The target is a bacterial two-component system response regulator.

Target sequence: MAKVLVADDSATAVALLQNAVSEAGHVSLVATNGDDAMRLAVAEKPALILLDVVMPKVDGFQVCRRLRKQPETASTPIVIVTSKDQETDKFWGIRQGANDYITKPFEPKALADLIRKHIG

Starting minibinder: SKRLEEINKASDETLKAVFKIYKASLKDKELKKKADKLIEELMDAQDKIYMAALAKRKEEEARQ

Modelled complex:
């Protein structure tokens, strides 16, 4: 049982992501903006971050890059979960340091499997 | 703010153009190295610009 940080500002998306985290056997923390995501990632040291790159007032790709630059979170697994589904978006997410990339809508079981993959 | 949104939109357009250069470079080892370096430099520049714009917006919000 580990902590998973869910960074998404949509209440519907958060509920779906939290359900997938619970199905994978873990507990979730929620951030609805990039500043809280970075603060909670340092403070709580989650085993995995599920990050949406489409959030108001924040570029989630930049949040991913900043997490990689901070010593406290530099090696924390990050999975981008987002509606941005173009080849360039996935390329950019991986180059920013994400370990995996999944597009919305997603199958809950597939997300749960991916969560287990990155936590171990 | 509109300033941050304009920067983000311009960054998206730039990424698409750089991605085309990157894809065209994959068959040549030396060109791929140059394209990878260009991508790293773009990421560094975008980060600095984005952080500066975000800090400026936070200063404006704090003064209100």
């Amino acid at each position: 049982m580990a902590k998973v940080l869910v960074a998404d500002d949509s209440a519907t998306a958060v509920a779906l992501l939290q359900n997938a985290v619970s199905e994978a056997g873990h507990v979730s923390l929620v951030a609805t903006n990039g500043d809280d995501a970075m603060r909670l990632a340092v403070a709580e040291k989650p085993a995995l971050i599920l990050l949406d790159v489409v959030m108001p007032k924040v570029d989630g790709f930049q949040v991913c890059r900043r997490l990689r630059k901070q010593p406290e979170t530099a090696s924390t697994p990050i999975v981008i979960v987002t509606s941005k589904d173009q080849e360039t978006d996935k390329f950019w997410g991986i180059r920013q340091g994400a370990n995996d990339y999944i597009t919305k809508p997603f199958e809950p079981k597939a997300l749960a499997d991916l969560i287990r993959k990155h936590i171990g | 703010s509109k300033r941050l949104e304009e920067i983000n939109k311009a960054s998206d357009e730039t990424l698409k153009a750089v991605f085309k250069i990157y894809k065209a470079s994959l068959k040549d080892k030396e060109l791929k190295k140059k394209a990878d370096k260009l991508i790293e430099e773009l990421m560094d520049a975008q980060d600095k610009i984005y952080m500066a714009a975000l800090a400026k917006r936070k200063e404006e919000e704090a003064r209100q």

All structures and effects on binding here are a model's predictions, plausible but not measured.

## Candidate 1: position 43

On the binder's second helix, Met43 rests against the target's Arg65, Trp92 and Arg95. What happens with tyrosine in place of Met43?

Result: Predicted affinity is lower, and the starting design remains the reference, the best so far. No reliable pose emerges, so we can only suspect that a rigid ring fits less well than flexible methionine.

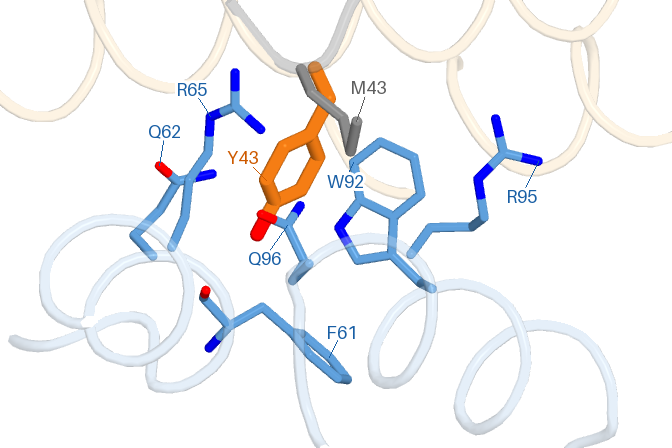
Tyrosine in place of Met43, overlaid on the earlier pose near target Arg65, Trp92 and Arg95, with the old side chain gray, the new orange and target residues blue. These views use one predicted model apiece and draw its polar contacts as dashes; the text follows the consensus of the predictions, so the two can differ.

## Candidate 2: positions 54 and 58

Binder Leu54 grazes target Arg66, and binder Lys58 forms a salt bridge with target Asp35. What about phenylalanine in place of Leu54 and arginine in place of Lys58?

Result: Predicted affinity is essentially unchanged, and the reference stays. The ring lies against Asp35, which the arginine hardly reaches, so gain and loss may cancel.

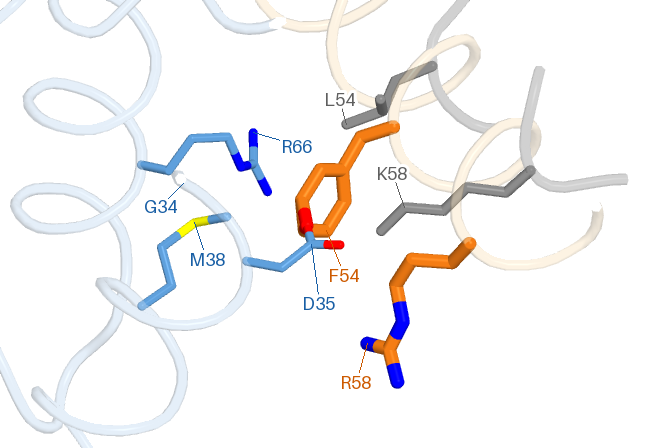
Phenylalanine in place of Leu54 and arginine in place of Lys58, near target Asp35 and Arg66.

## Candidate 3: positions 12 and 47

Asp12, on the binder's first helix, brushes target Lys84, while binder Asp47 lies against target Arg65 and pairs with Lys69. How do glutamate in place of Asp12 and histidine in place of Asp47 fare?

Result: The candidate underperforms in silico and cannot be placed with confidence. Removing an acid from a basic patch is a plausible cause, though neither substitution is tested alone.

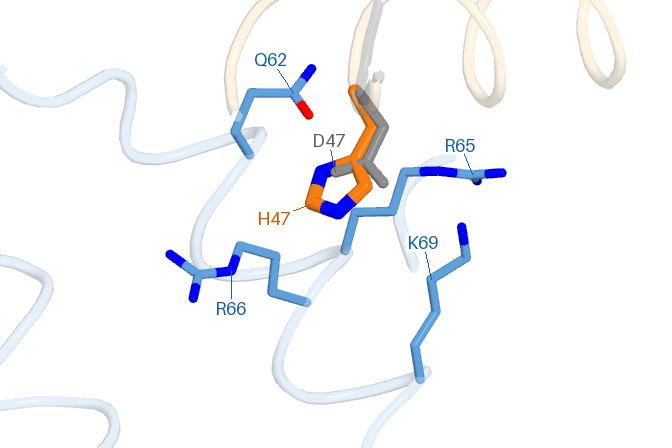
Histidine in place of Asp47, overlaid on the earlier pose near target Arg65, Arg66 and Lys69.

## Candidate 4: positions 39 and 42

On the binder's second helix, Ile39 touches target Phe91 and Arg95, and its neighbour Leu42 touches target Trp92. What follows from valine in place of Ile39 and threonine in place of Leu42?

Result: Predicted affinity increases greatly, and this becomes the reference. Both residues keep their partners, and Val39 also reaches Trp92. That tryptophan gains packing from binder Val18 and a backbone hydrogen bond with binder Leu15. Smaller side chains may let it settle between the helices, but the credit belongs to the pair.

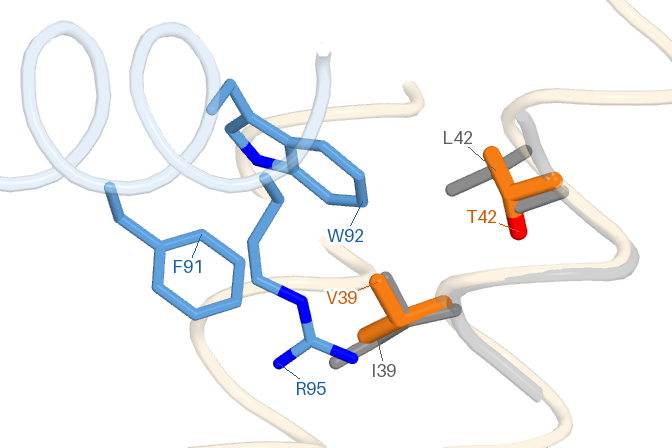
Valine in place of Ile39 and threonine in place of Leu42, with target Phe91, Trp92 and Arg95.

## Candidate 5: position 44

Binder Asp44 makes a salt bridge with target Arg65. What does leucine in place of Asp44 do?

Result: The modelled interface deteriorates. Leucine scarcely meets Arg65, binder Met43 loses its contact there, and binder Asp47 loses a salt bridge to target Arg66. The acid probably helps organize this basic patch.

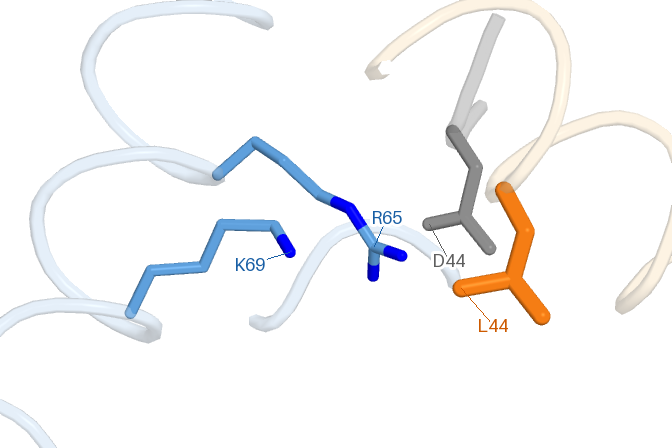
Leucine in place of Asp44, beside target Arg65 and Lys69.

## Candidate 6: positions 51 and 57

Binder Met51 leans on target Arg66. Binder Arg57 pairs with target Asp35 but sits near the like charge of target Lys57. What should we expect from glutamine in place of Met51 and glutamate in place of Arg57?

Result: Together they are predicted to destabilize the complex. Gln51 keeps the packing and adds a hydrogen bond to Arg66, while Glu57 has no lasting partner. These contacts do not settle which substitution is responsible.

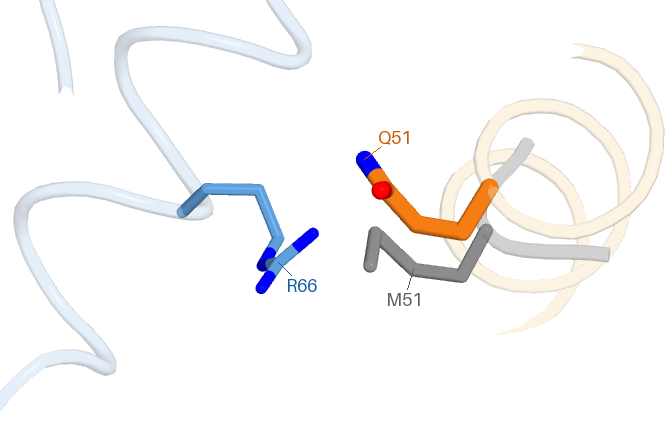
Glutamine in place of Met51, beside target Arg66.

## Candidate 7: position 23

Lys23, on the binder's first helix, forms a salt bridge with target Glu87. How does phenylalanine in place of Lys23 compare?

Result: Predicted affinity is far lower, with no dependable pose. A neutral ring cannot replace the charge pair, which suggests that this bridge helps anchor the helix.

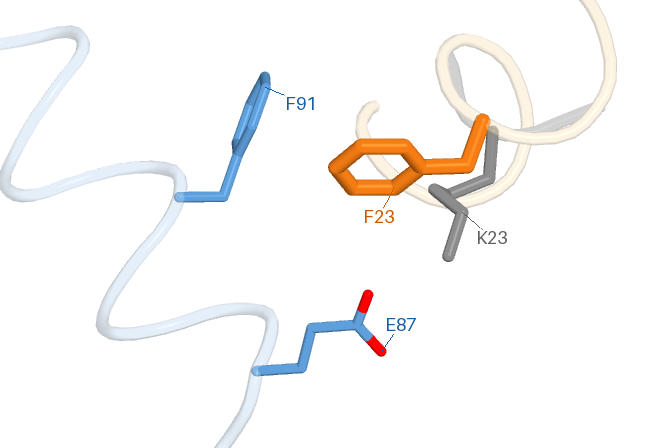
Phenylalanine in place of Lys23, overlaid on the earlier pose near target Glu87 and Phe91.

## Candidate 8: positions 16 and 50

Binder Lys16 just reaches target Thr88, and binder Tyr50 covers target Val58 and Gln62. What comes of glutamine in place of Lys16 and glutamate in place of Tyr50?

Result: Predicted affinity decreases. Gln16 settles against Thr88, but Glu50 keeps only Gln62, and binder Met51 leaves target Arg66. Trading a ring for an acid near target Asp59 may be the costly part.

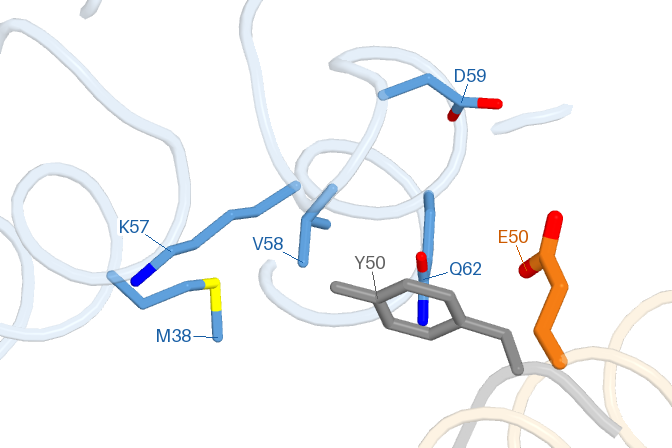
Glutamate in place of Tyr50, near target Val58, Asp59 and Gln62.

## Candidate 9: positions 8 and 46

The binder's Asn8 and Gln46 make only glancing contact with target Asp59 and Gln62, respectively. What if we put lysine in place of Asn8 and aspartate in place of Gln46?

Result: This pair underperforms in silico. Lys8 finds no stable partner. Asp46 hydrogen-bonds to Gln62 but sits close to Asp59, where repulsion may outweigh the new bond.

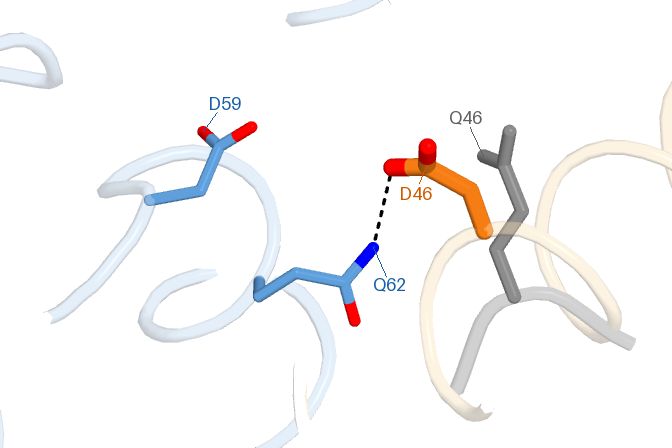
Aspartate in place of Gln46, with target Asp59 and Gln62.

## Candidate 10: positions 16 and 47

Binder Lys16 skims target Thr88, while binder Asp47 bridges target Arg66 and Lys69. What is the effect of glutamate in place of Lys16 and serine in place of Asp47?

Result: Predicted affinity decreases sharply, and the pose is uncertain. Both candidates lacking Asp47 fall behind, which points to its charge, although each carries a second substitution.

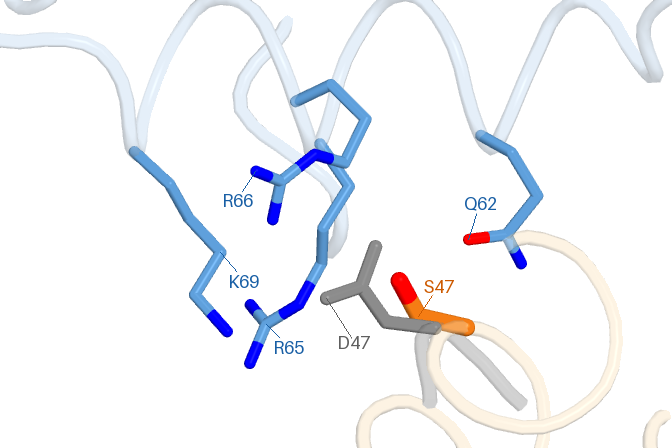
Serine in place of Asp47, overlaid on the earlier pose near target Arg66 and Lys69.

## Candidate 11: position 50

Binder Tyr50 still lies on target Val58 and Gln62. How does isoleucine in place of Tyr50 perform?

Result: The modelled interface deteriorates. Ile50 retains only Gln62, and new salt bridges elsewhere do not compensate. A flat ring seems to suit this surface better than a branched chain.

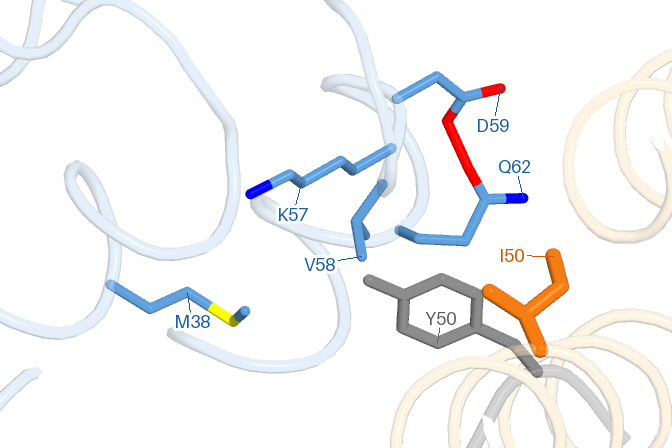
Isoleucine in place of Tyr50, near target Val58 and Gln62.

## Candidate 12: position 15

Leu15, on the binder's first helix, meets target Trp92 through packing and a backbone hydrogen bond. What happens with arginine in place of Leu15?

Result: The candidate far outperforms the reference in silico and replaces it. Arg15 keeps both interactions, adds packing against target Phe61 and forms a salt bridge with target Asp59. Its long carbon stem apparently does leucine's job while its charged tip reaches the acid.

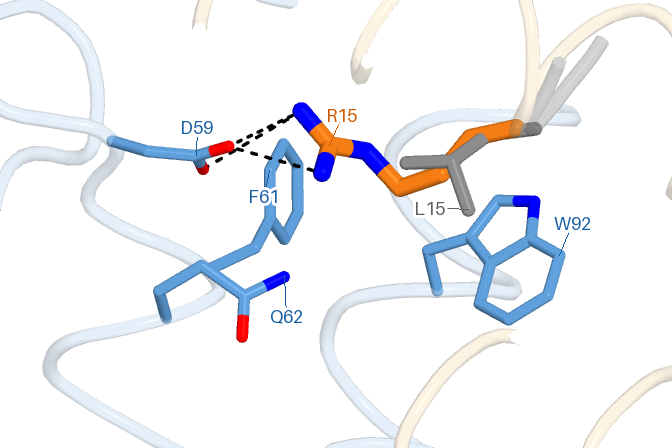
Arginine in place of Leu15, with target Asp59, Phe61 and Trp92.

## Candidate 13: positions 22 and 36

Binder Tyr22 rests on target Phe91, and binder Asp36 pairs with target Arg95. Where do leucine in place of Tyr22 and tyrosine in place of Asp36 lead?

Result: They are predicted to destabilize the complex severely. Tyr36 contacts target Phe91, Trp92 and Arg95, but Leu22 disengages and the binder shifts. Binder Asp12 loses a salt bridge to target Lys84 and approaches target Asp59, while binder Lys16 nears Lys84. Lost bridges and like charges probably outweigh the added packing.

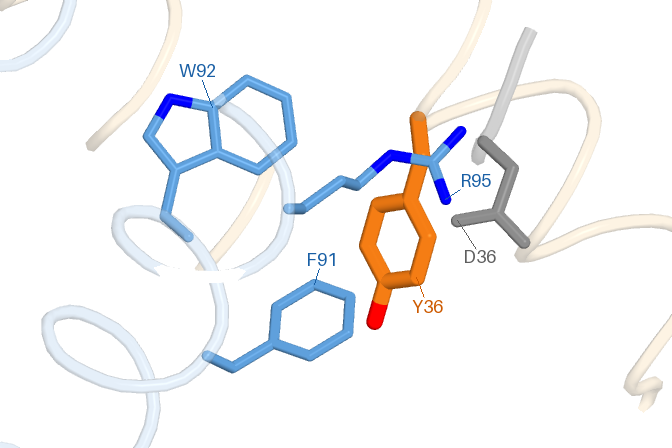
Tyrosine in place of Asp36, with the old binder overlaid on the new pose near target Phe91, Trp92 and Arg95.

## Candidate 14: positions 43 and 44

Binder Met43 nestles among target Arg65, Trp92, Arg95 and Gln96, and binder Asp44 pairs with Arg65. What about tryptophan in place of Met43 and glutamine in place of Asp44?

Result: Predicted affinity is much lower. Trp43 loses Arg95, and Gln44 holds no steady contact. Added bulk and lost charge may both contribute, in line with the earlier single substitutions here.

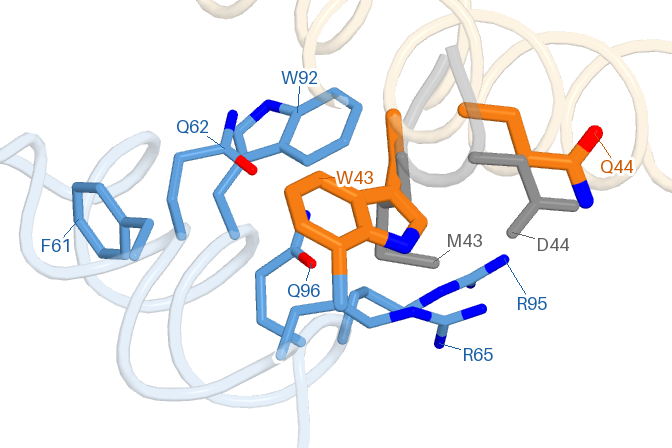
Tryptophan in place of Met43 and glutamine in place of Asp44, near target Arg65, Trp92, Arg95 and Gln96.

## Candidate 15: positions 50 and 57

Binder Tyr50 now touches target Asp59 and Gln62, and binder Arg57 pairs with target Asp35. How do phenylalanine in place of Tyr50 and glutamate in place of Arg57 fare?

Result: The modelled interface improves, and both are carried forward. Phe50 stays on Gln62, while Glu57 has no fixed partner. Binder Leu4 and Asn8 engage target Lys57, and binder Glu40 bridges to target Arg65. The ring seems sufficient without its hydroxyl, but neither substitution is isolated, and Glu57 also appears in a candidate that underperforms.

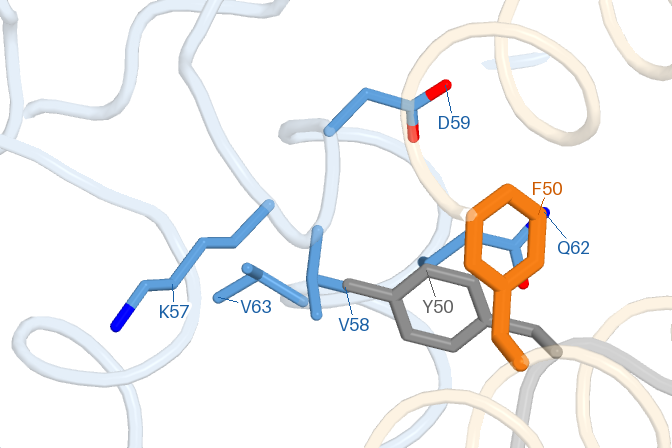
Phenylalanine in place of Tyr50, near target Asp59 and Gln62.

## Candidate 16: position 44

Binder Asp44 retains its salt bridge with target Arg65. What does glutamate in place of Asp44 do?

Result: Predicted affinity stays about level, so the reference stands. Glu44 pairs with both Arg65 and target Lys69, suggesting that charge matters more here than length.

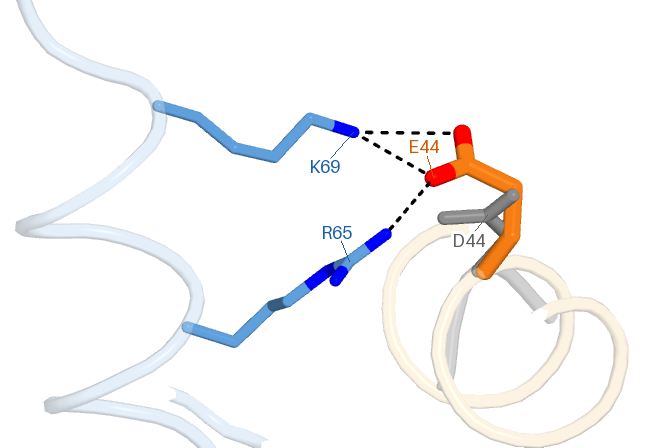
Glutamate in place of Asp44, beside target Arg65 and Lys69.

## What the predictions favor

Candidate 15 is the best overall, with far higher predicted affinity than the start. It carries Arg15, Val39, Thr42, Phe50 and Glu57.

Its sequence: SKRLEEINKASDETRKAVFKIYKASLKDKELKKKADKLVEETMDAQDKIFMAALAKEKEEEARQ

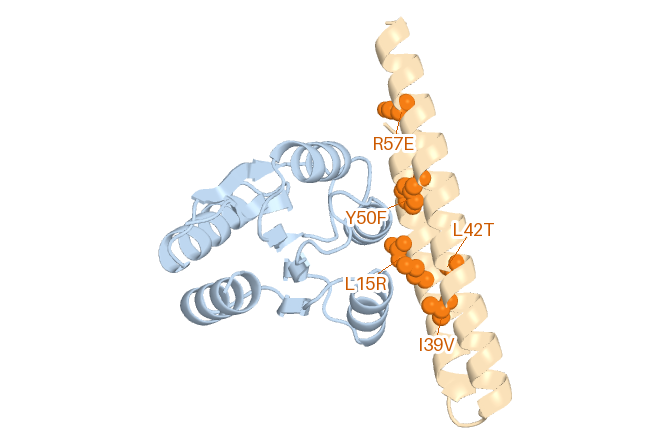
The whole final complex, with the target pale blue, the binder pale orange and side chains that differ from the start as orange spheres.

The predictions favor a binder that closely surrounds the target's Phe91 and Trp92. On the binder, this means aromatic Phe19 and Tyr22, compact Val18, Val39 and Thr42, and flexible Met43. Arginine at position 15 links that core to target Asp59, and an aromatic ring at position 50 suits target Gln62.

Around the core, they favor complementary charges: binder Lys23 facing target Glu87, binder Asp36 facing target Arg95, and acids at binder positions 40, 44 and 47 facing the target's Arg65, Arg66 and Lys69 patch. They argue against removing the charges at 23, 36, 44 and 47, putting large rings at 43, or adding acids at 46 or 50 near target Asp59, though several of these warnings rest on paired substitutions.